# Fitting a helical minibinder to a lipocalin-like protein

This site asks a binder to cover exposed hydrophobic side chains while accommodating the basic residues and free backbone groups around them. The target is a lipocalin-like domain-containing protein from Intrasporangiaceae, and the binder is a 92-residue miniprotein. All structures and effects of edits here are computed predictions, not measurements.

Target sequence: MDLLGQLEGTWHIVATTFPMWLSGKRTSPTFTYARRGDALEDDVAFQSGGRTKHIRGIDTPTGPTSFEWRGNGLLKVLSSRWQVTHLADDRSCAIITFDKTLFTPAGVDVISRSAAPDDAMWRAIDEELARQGNAGVQRLTPNAVREPS

Starting binder: EEEEEEEDEEEYEREMREFARAMVREIEEEKLDPEEVIDQLELFLDFFPDNRGYDDDGEGPIDEFGKFLEDLIEILANKDPDAAREFFRRLR

In silico complex, binder last:
Amino acid sequence: MDLLGQLEGTWHIVATTFPMWLSGKRTSPTFTYARRGDALEDDVAFQSGGRTKHIRGIDTPTGPTSFEWRGNGLLKVLSSRWQVTHLADDRSCAIITFDKTLFTPAGVDVISRSAAPDDAMWRAIDEELARQGNAGVQRLTPNAVREPS
Amino acid sequence: EEEEEEEDEEEYEREMREFARAMVREIEEEKLDPEEVIDQLELFLDFFPDNRGYDDDGEGPIDEFGKFLEDLIEILANKDPDAAREFFRRLR
Repeated sequence: MDLLGQLEGTWHIVATTFPMWLSGKRTSPTFTYARRGDALEDDVAFQSGGRTKHIRGIDTPTGPTSFEWRGNGLLKVLSSRWQVTHLADDRSCAIITFDKTLFTPAGVDVISRSAAPDDAMWRAIDEELARQGNAGVQRLTPNAVREPS
Repeated sequence: EEEEEEEDEEEYEREMREFARAMVREIEEEKLDPEEVIDQLELFLDFFPDNRGYDDDGEGPIDEFGKFLEDLIEILANKDPDAAREFFRRLR
């Protein structure tokens, strides 16, 4: 199964360096990927002000594990480069690393099929983050957690 | 080694101006729905300062871009439709 197929579906952001998630203003963030040919449709969803909000775009591969994101609509003026720097063998979690943009710092998201990883999963994630030299990645507190499996 | 300070700030300001022009051009050329554009601009205005990872209490380049976004939102919200057409014409 290729990387696009391995990414398809919904992932919960469970740890991050990004202030937009850490601030508490936007909760329960997810990435949803849907394959479209050689690209992914990308839907970032979160709760804000009692509503579900969306940032949508297209991810185009730029290498074996790397992508360029470009937004839809007005957001077509935004682009971001990102890479899967870790994908668990059972596909339960992944680490996504983002290059800095004009409007965002370089950063890291840890994504998981489960909104609430167990202790073993966190130990594996923490070990991999340490191996990558990634500092400042903080866990997000789930608001309305449901087990997705 | 590249240690830069004032040049980086000026370059960042120039890049933000070019980005603002690209936003206006996209709105004008693609004939985007103003209500959808306003929604996207408000979303951007809300999370963008948080993501810079610095506290710029209203005095840096990020706050100037925020004011540009606020002005654009106000223009698009039909506060002055003639001003909106003129604003787009000047910026292309």

Binder helix 1 lies across the target's L74, V77, L102 and F103. Helix 2 shares that surface and reaches the target's M20 and basic K25 and R26, while helix 3 touches target F103. Each round edits the reference, meaning the best design so far.

## Helix 2 and its neighbours on helix 1

Round 1 makes Q40->F, L43->Q and D50->N, and in terms of predicted binding this is a large step backward. The variant cannot be placed reliably. In the reference, these positions hydrogen-bond to target L74, cover target F46 and I55, and pair with target K25 and R26, so any of them could be responsible.

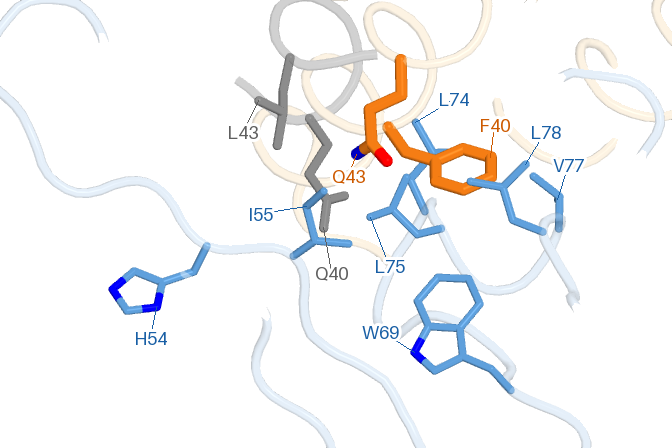
Q40->F and L43->Q overlaid on the earlier pose near target I55, L74 and L75, with old side chains gray, new ones orange and target residues blue. Throughout, dashed lines are the polar contacts of just the one model drawn; only those that persist from model to model count as bonds in the text.

In round 2, M23->V, N51->S and R52->I likely make a looser binder, by the model's estimate. Again the pose is uncertain, so we know only what is put at risk: contacts with target L74, V77, F103 and T104, and a hydrogen bond to the target's M20 backbone.

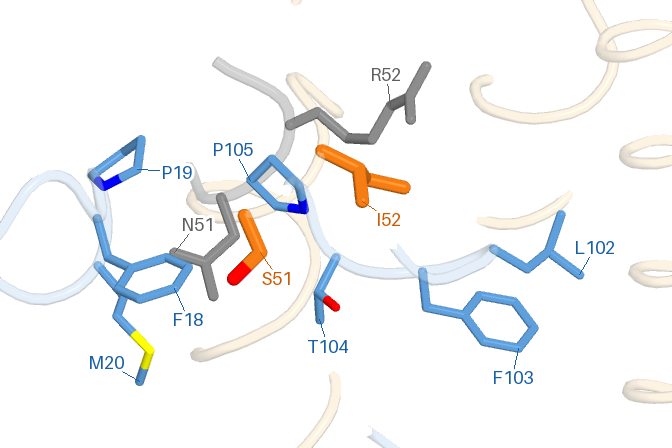
N51->S and R52->I beside target M20, F103 and T104.

As for round 3, with E2->R, F19->V and E26->K, the binder is predicted to bind better. Binder K26 trades a salt bridge with target K76 for contact with target L74 and V77, plausibly through its methylene chain. The smaller V19 keeps only target F103, and position 2 makes no lasting contact. Credit cannot be divided, and all three edits enter the reference.

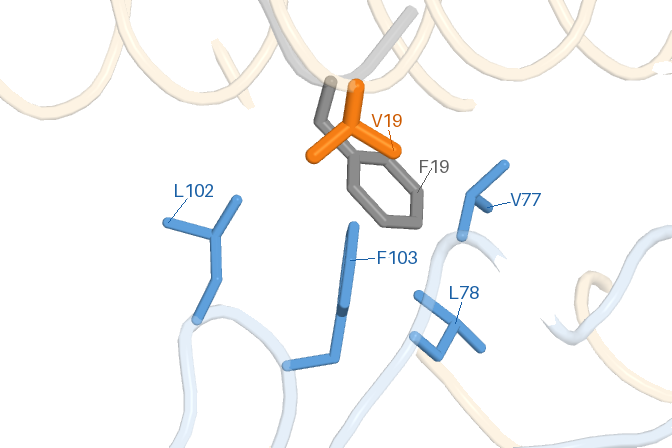
F19->V among target V77, L78, L102 and F103.

Given L43->I and F47->V in round 4, the model expects improved binding. Binder I43 leaves target F46 but keeps K53 and I55, while binder V47 leaves target I55 but keeps M20 and R26. Compact branched side chains may fit this face more easily, though the contacts show no obvious gain. Both edits are carried forward.

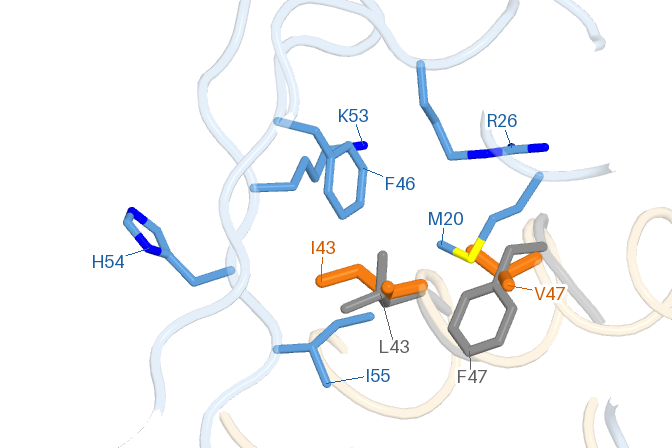
L43->I and F47->V facing target M20, R26, F46, K53 and I55.

Round 5 brings Q40->S and G53->K, a large setback for predicted binding. Serine still touches target L75 but loses glutamine's hydrogen bonds to the backbone of target N72 and L74, presumably for lack of reach. The new lysine also sits near target K100, so repulsion may add to the cost.

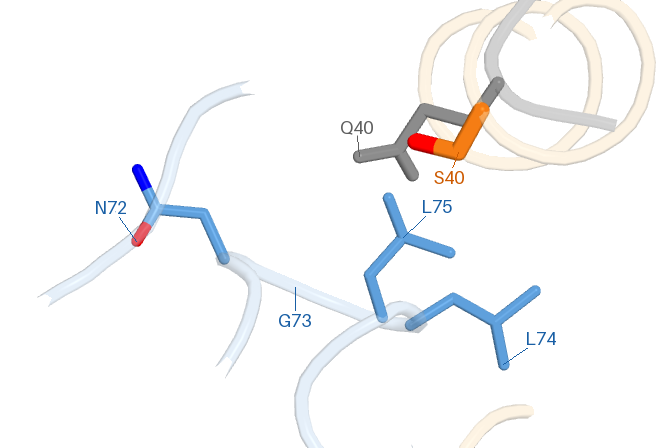
Q40->S beside target N72, L74 and L75.

In round 6, E15->R, L41->S and D46->N are expected to make a much looser binder. Binder R15 stays on target L102, but S41 nearly lets go of target L74, and N46 replaces the salt bridge to target R26 with a backbone hydrogen bond. A new salt bridge from binder E42 to target K53 apparently cannot compensate.

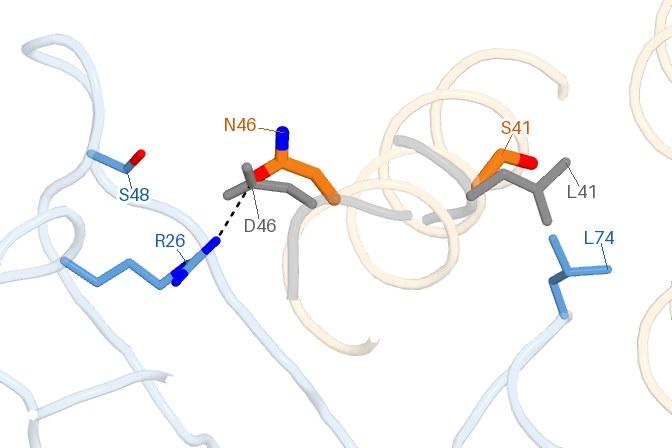
D46->N and L41->S with target R26, S48 and L74.

## The hydrophobic surface from target L74 to F103

With I38->V, F44->L and P49->V in round 7, the binder ends up binding better in the prediction. Binder L44 retains target L78 and F103 and adds L75, suggesting that leucine suits this surface, although the two valines could help indirectly without touching the target. Elsewhere, binder V19 moves from target F103 to L102, and binder K26 gains target G73 and L74. This becomes the reference.

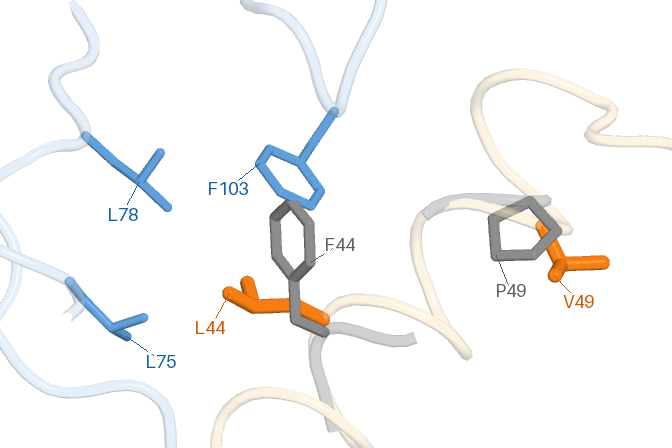
F44->L and P49->V, shown with target L75, L78 and F103.

Given E1->S and M16->L in round 8, expected binding is diminished. Position 1 stays clear of the target, and L16 meets target L102 more fully than methionine does. However, binder L44 loses target L75 and binder V47 loses target R26, so the local gain may come at the expense of helix 2.

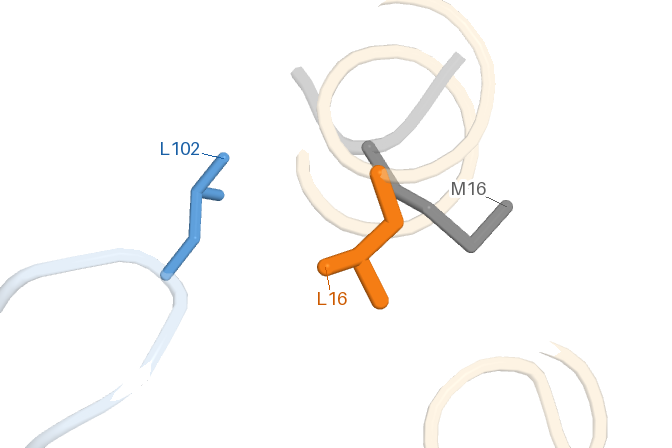
M16->L next to target L102.

Round 9, E28->M with F48->M, is a step backward in modelled binding. Position 28 has no stable target partner, and M48 still meets target F103. Binder L44, F65 and L69 each lose a hydrophobic contact, which hints that the ring at 48 helps organize its neighbours.

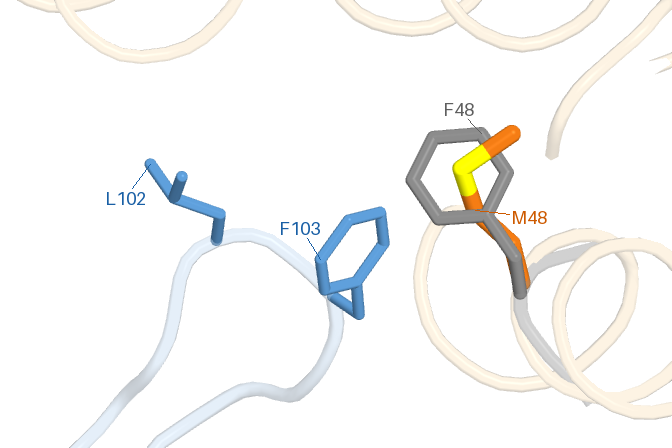
F48->M beside target L102 and F103.

In round 10, E5->D, Q40->S and G60->T likely loosen the modelled complex. Of these, only position 40 touches the target, and serine adds target L74 to L75. Meanwhile binder K26 slips off target G73 and L74, and binder V19 swaps target L102 for F103. These mixed changes offer no clear cause.

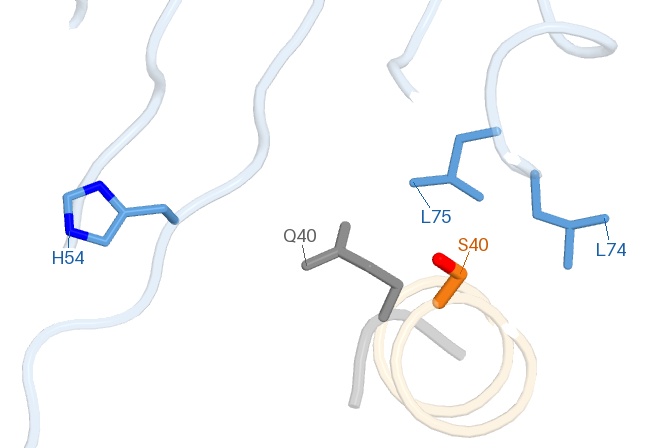
Q40->S with target H54, L74 and L75.

## The polar rim and adjoining loops

As for round 11, I27->Y, D50->Y and N51->W leave predicted binding far worse. Binder Y50 remains against the target but forfeits the salt bridges to its K25 and R26 and the hydrogen bond to its S23. Binder W51 loses the bond to the target's M20 backbone, and Y27 only grazes target L74. Aromatic bulk seems a poor substitute for matched polar groups.

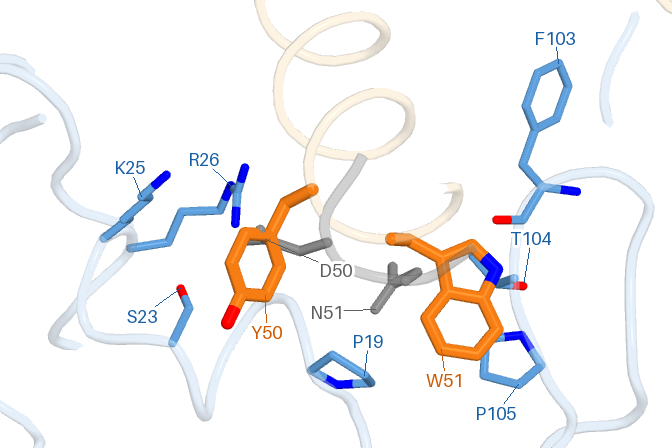
D50->Y and N51->W near target P19, S23, K25, R26 and T104.

Given V19->I, D50->N and R52->K in round 12, the model expects sharply diminished binding. Binder I19 finds target V77 and F103, but neutral N50 disengages from the target. Binder K52 keeps target F103 while losing arginine's hydrogen bonds to the backbone of target T101, L102 and T104. Edits that look conservative thus remove polar links at two places.

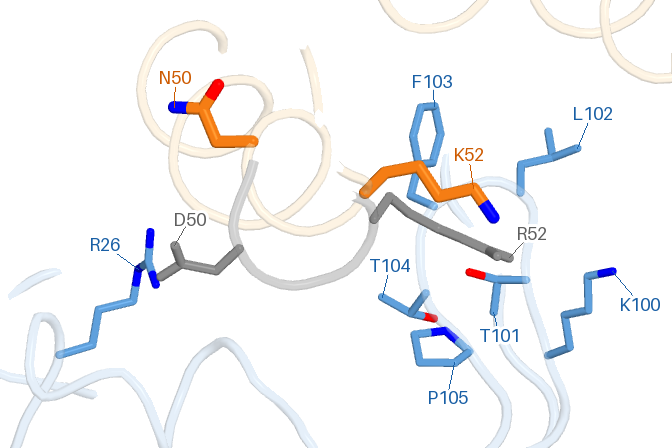
R52->K and D50->N with target R26 and the target loop from K100 to P105.

Round 13, V47->L with R52->Q, is neither a gain nor a loss in predicted binding, so the reference stands. Leucine keeps target M20 and R26, and glutamine still bonds to the backbone of target T101 and L102. Hydrogen bonding may therefore matter more at position 52 than positive charge.

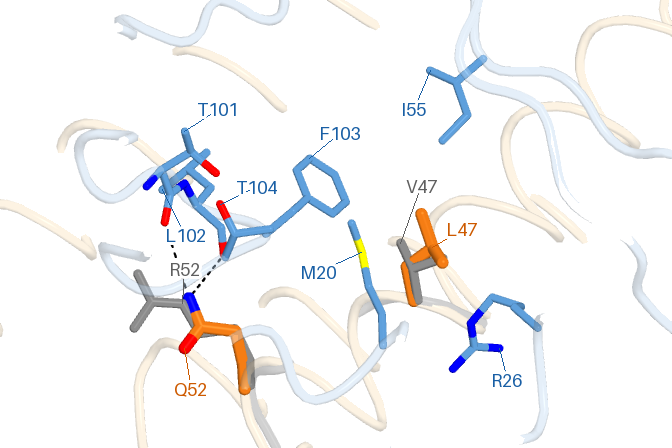
R52->Q and V47->L with target M20, R26, T101 and L102.

In round 14, E30->D, Q40->S and P61->G are predicted to give a looser binder. Positions 30 and 61 make no persistent contact, and S40 again touches target L74 and L75. Binder I43 loses target K53 and binder L44 loses target L75. Every variant carrying S40 has fallen behind, though always with other edits present.

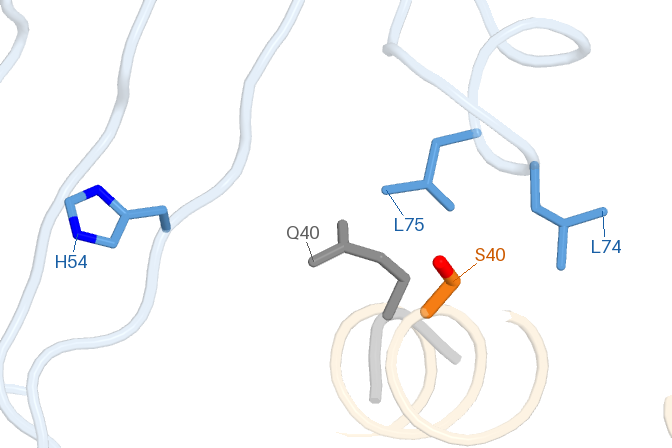
Q40->S near target H54, L74 and L75.

With L44->Q and N51->A in round 15, computed binding ends up worse. Binder Q44 loses target L78 and sets a polar amide against target L75 and F103. Alanine cannot supply the side-chain hydrogen bond to the target's M20 backbone and only brushes the surface. Either change could explain the decline.

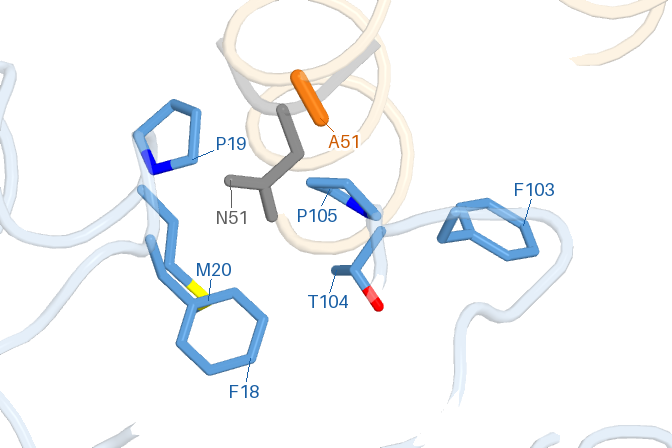
N51->A among target P19, M20, F103 and T104.

Given M23->S, D50->G and F65->Y in round 16, the model expects weaker binding. Binder S23 hardly reaches target L74, and Y65 leaves target L102 and F103. Binder G50 gives up its salt bridges and forms a main-chain hydrogen bond with target M20. The whole binder also shifts, which obscures the individual effects.

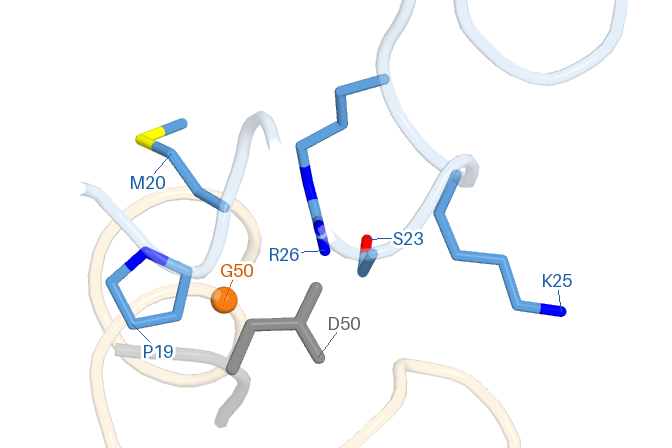
D50->G beside target M20, S23, K25 and R26.

Round 17 makes E15->I and K26->A, a step backward in predicted binding. Binder I15 loses target L102, and A26 retains only a glancing contact with target L74, where lysine spans target G73, L74, K76 and V77. Both positions appear to benefit from reach.

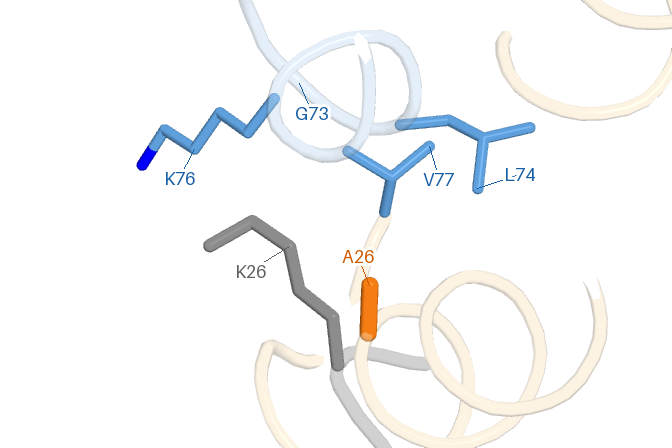
K26->A facing target G73, L74, K76 and V77.

## The interface as a whole

The best design is the reference from round 7, which has a confidently modelled interface and is predicted to bind far better than the start. It carries E2->R, F19->V, E26->K, I38->V, L43->I, F44->L, F47->V and P49->V.

Final binder: EREEEEEDEEEYEREMREVARAMVRKIEEEKLDPEEVVDQLEILLDVFVDNRGYDDDGEGPIDEFGKFLEDLIEILANKDPDAAREFFRRLR

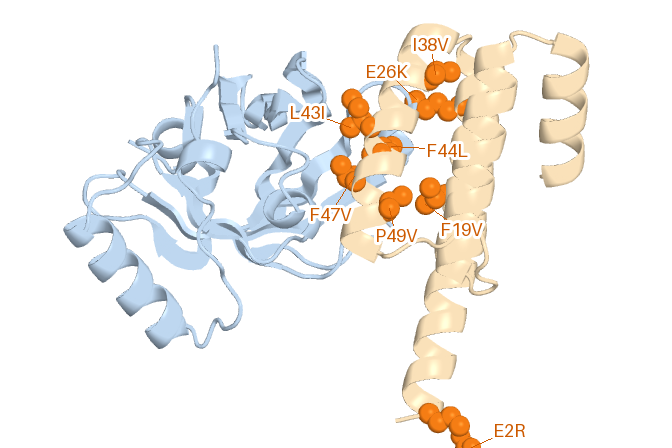
The final complex, with the target pale blue, the binder pale orange and side chains that differ from the start as orange spheres.

Because edits always come in groups, preferences at single positions are inferences. On the hydrophobic surface, the predictions favor modest aliphatic side chains at binder positions 19, 43, 44 and 47, with phenylalanine retained at 48 and 65 against target F103. They favor binder M23, I27 and L41 around target L74, and long side chains such as binder K26 and E15 at the edges.

On the polar rim, they favor acidic binder D46 and D50 opposite the target's basic K25 and R26 patch. The target's exposed backbone is best met by binder N51 at target M20, binder Y12 at target L102, and arginine or glutamine at binder position 52. Glutamine is the safer choice at binder position 40. The predictions argue against neutralizing those acids, replacing the rim's hydrogen bonders with aromatics, making the hydrophobic contacts polar, or placing a positive charge beside target K100.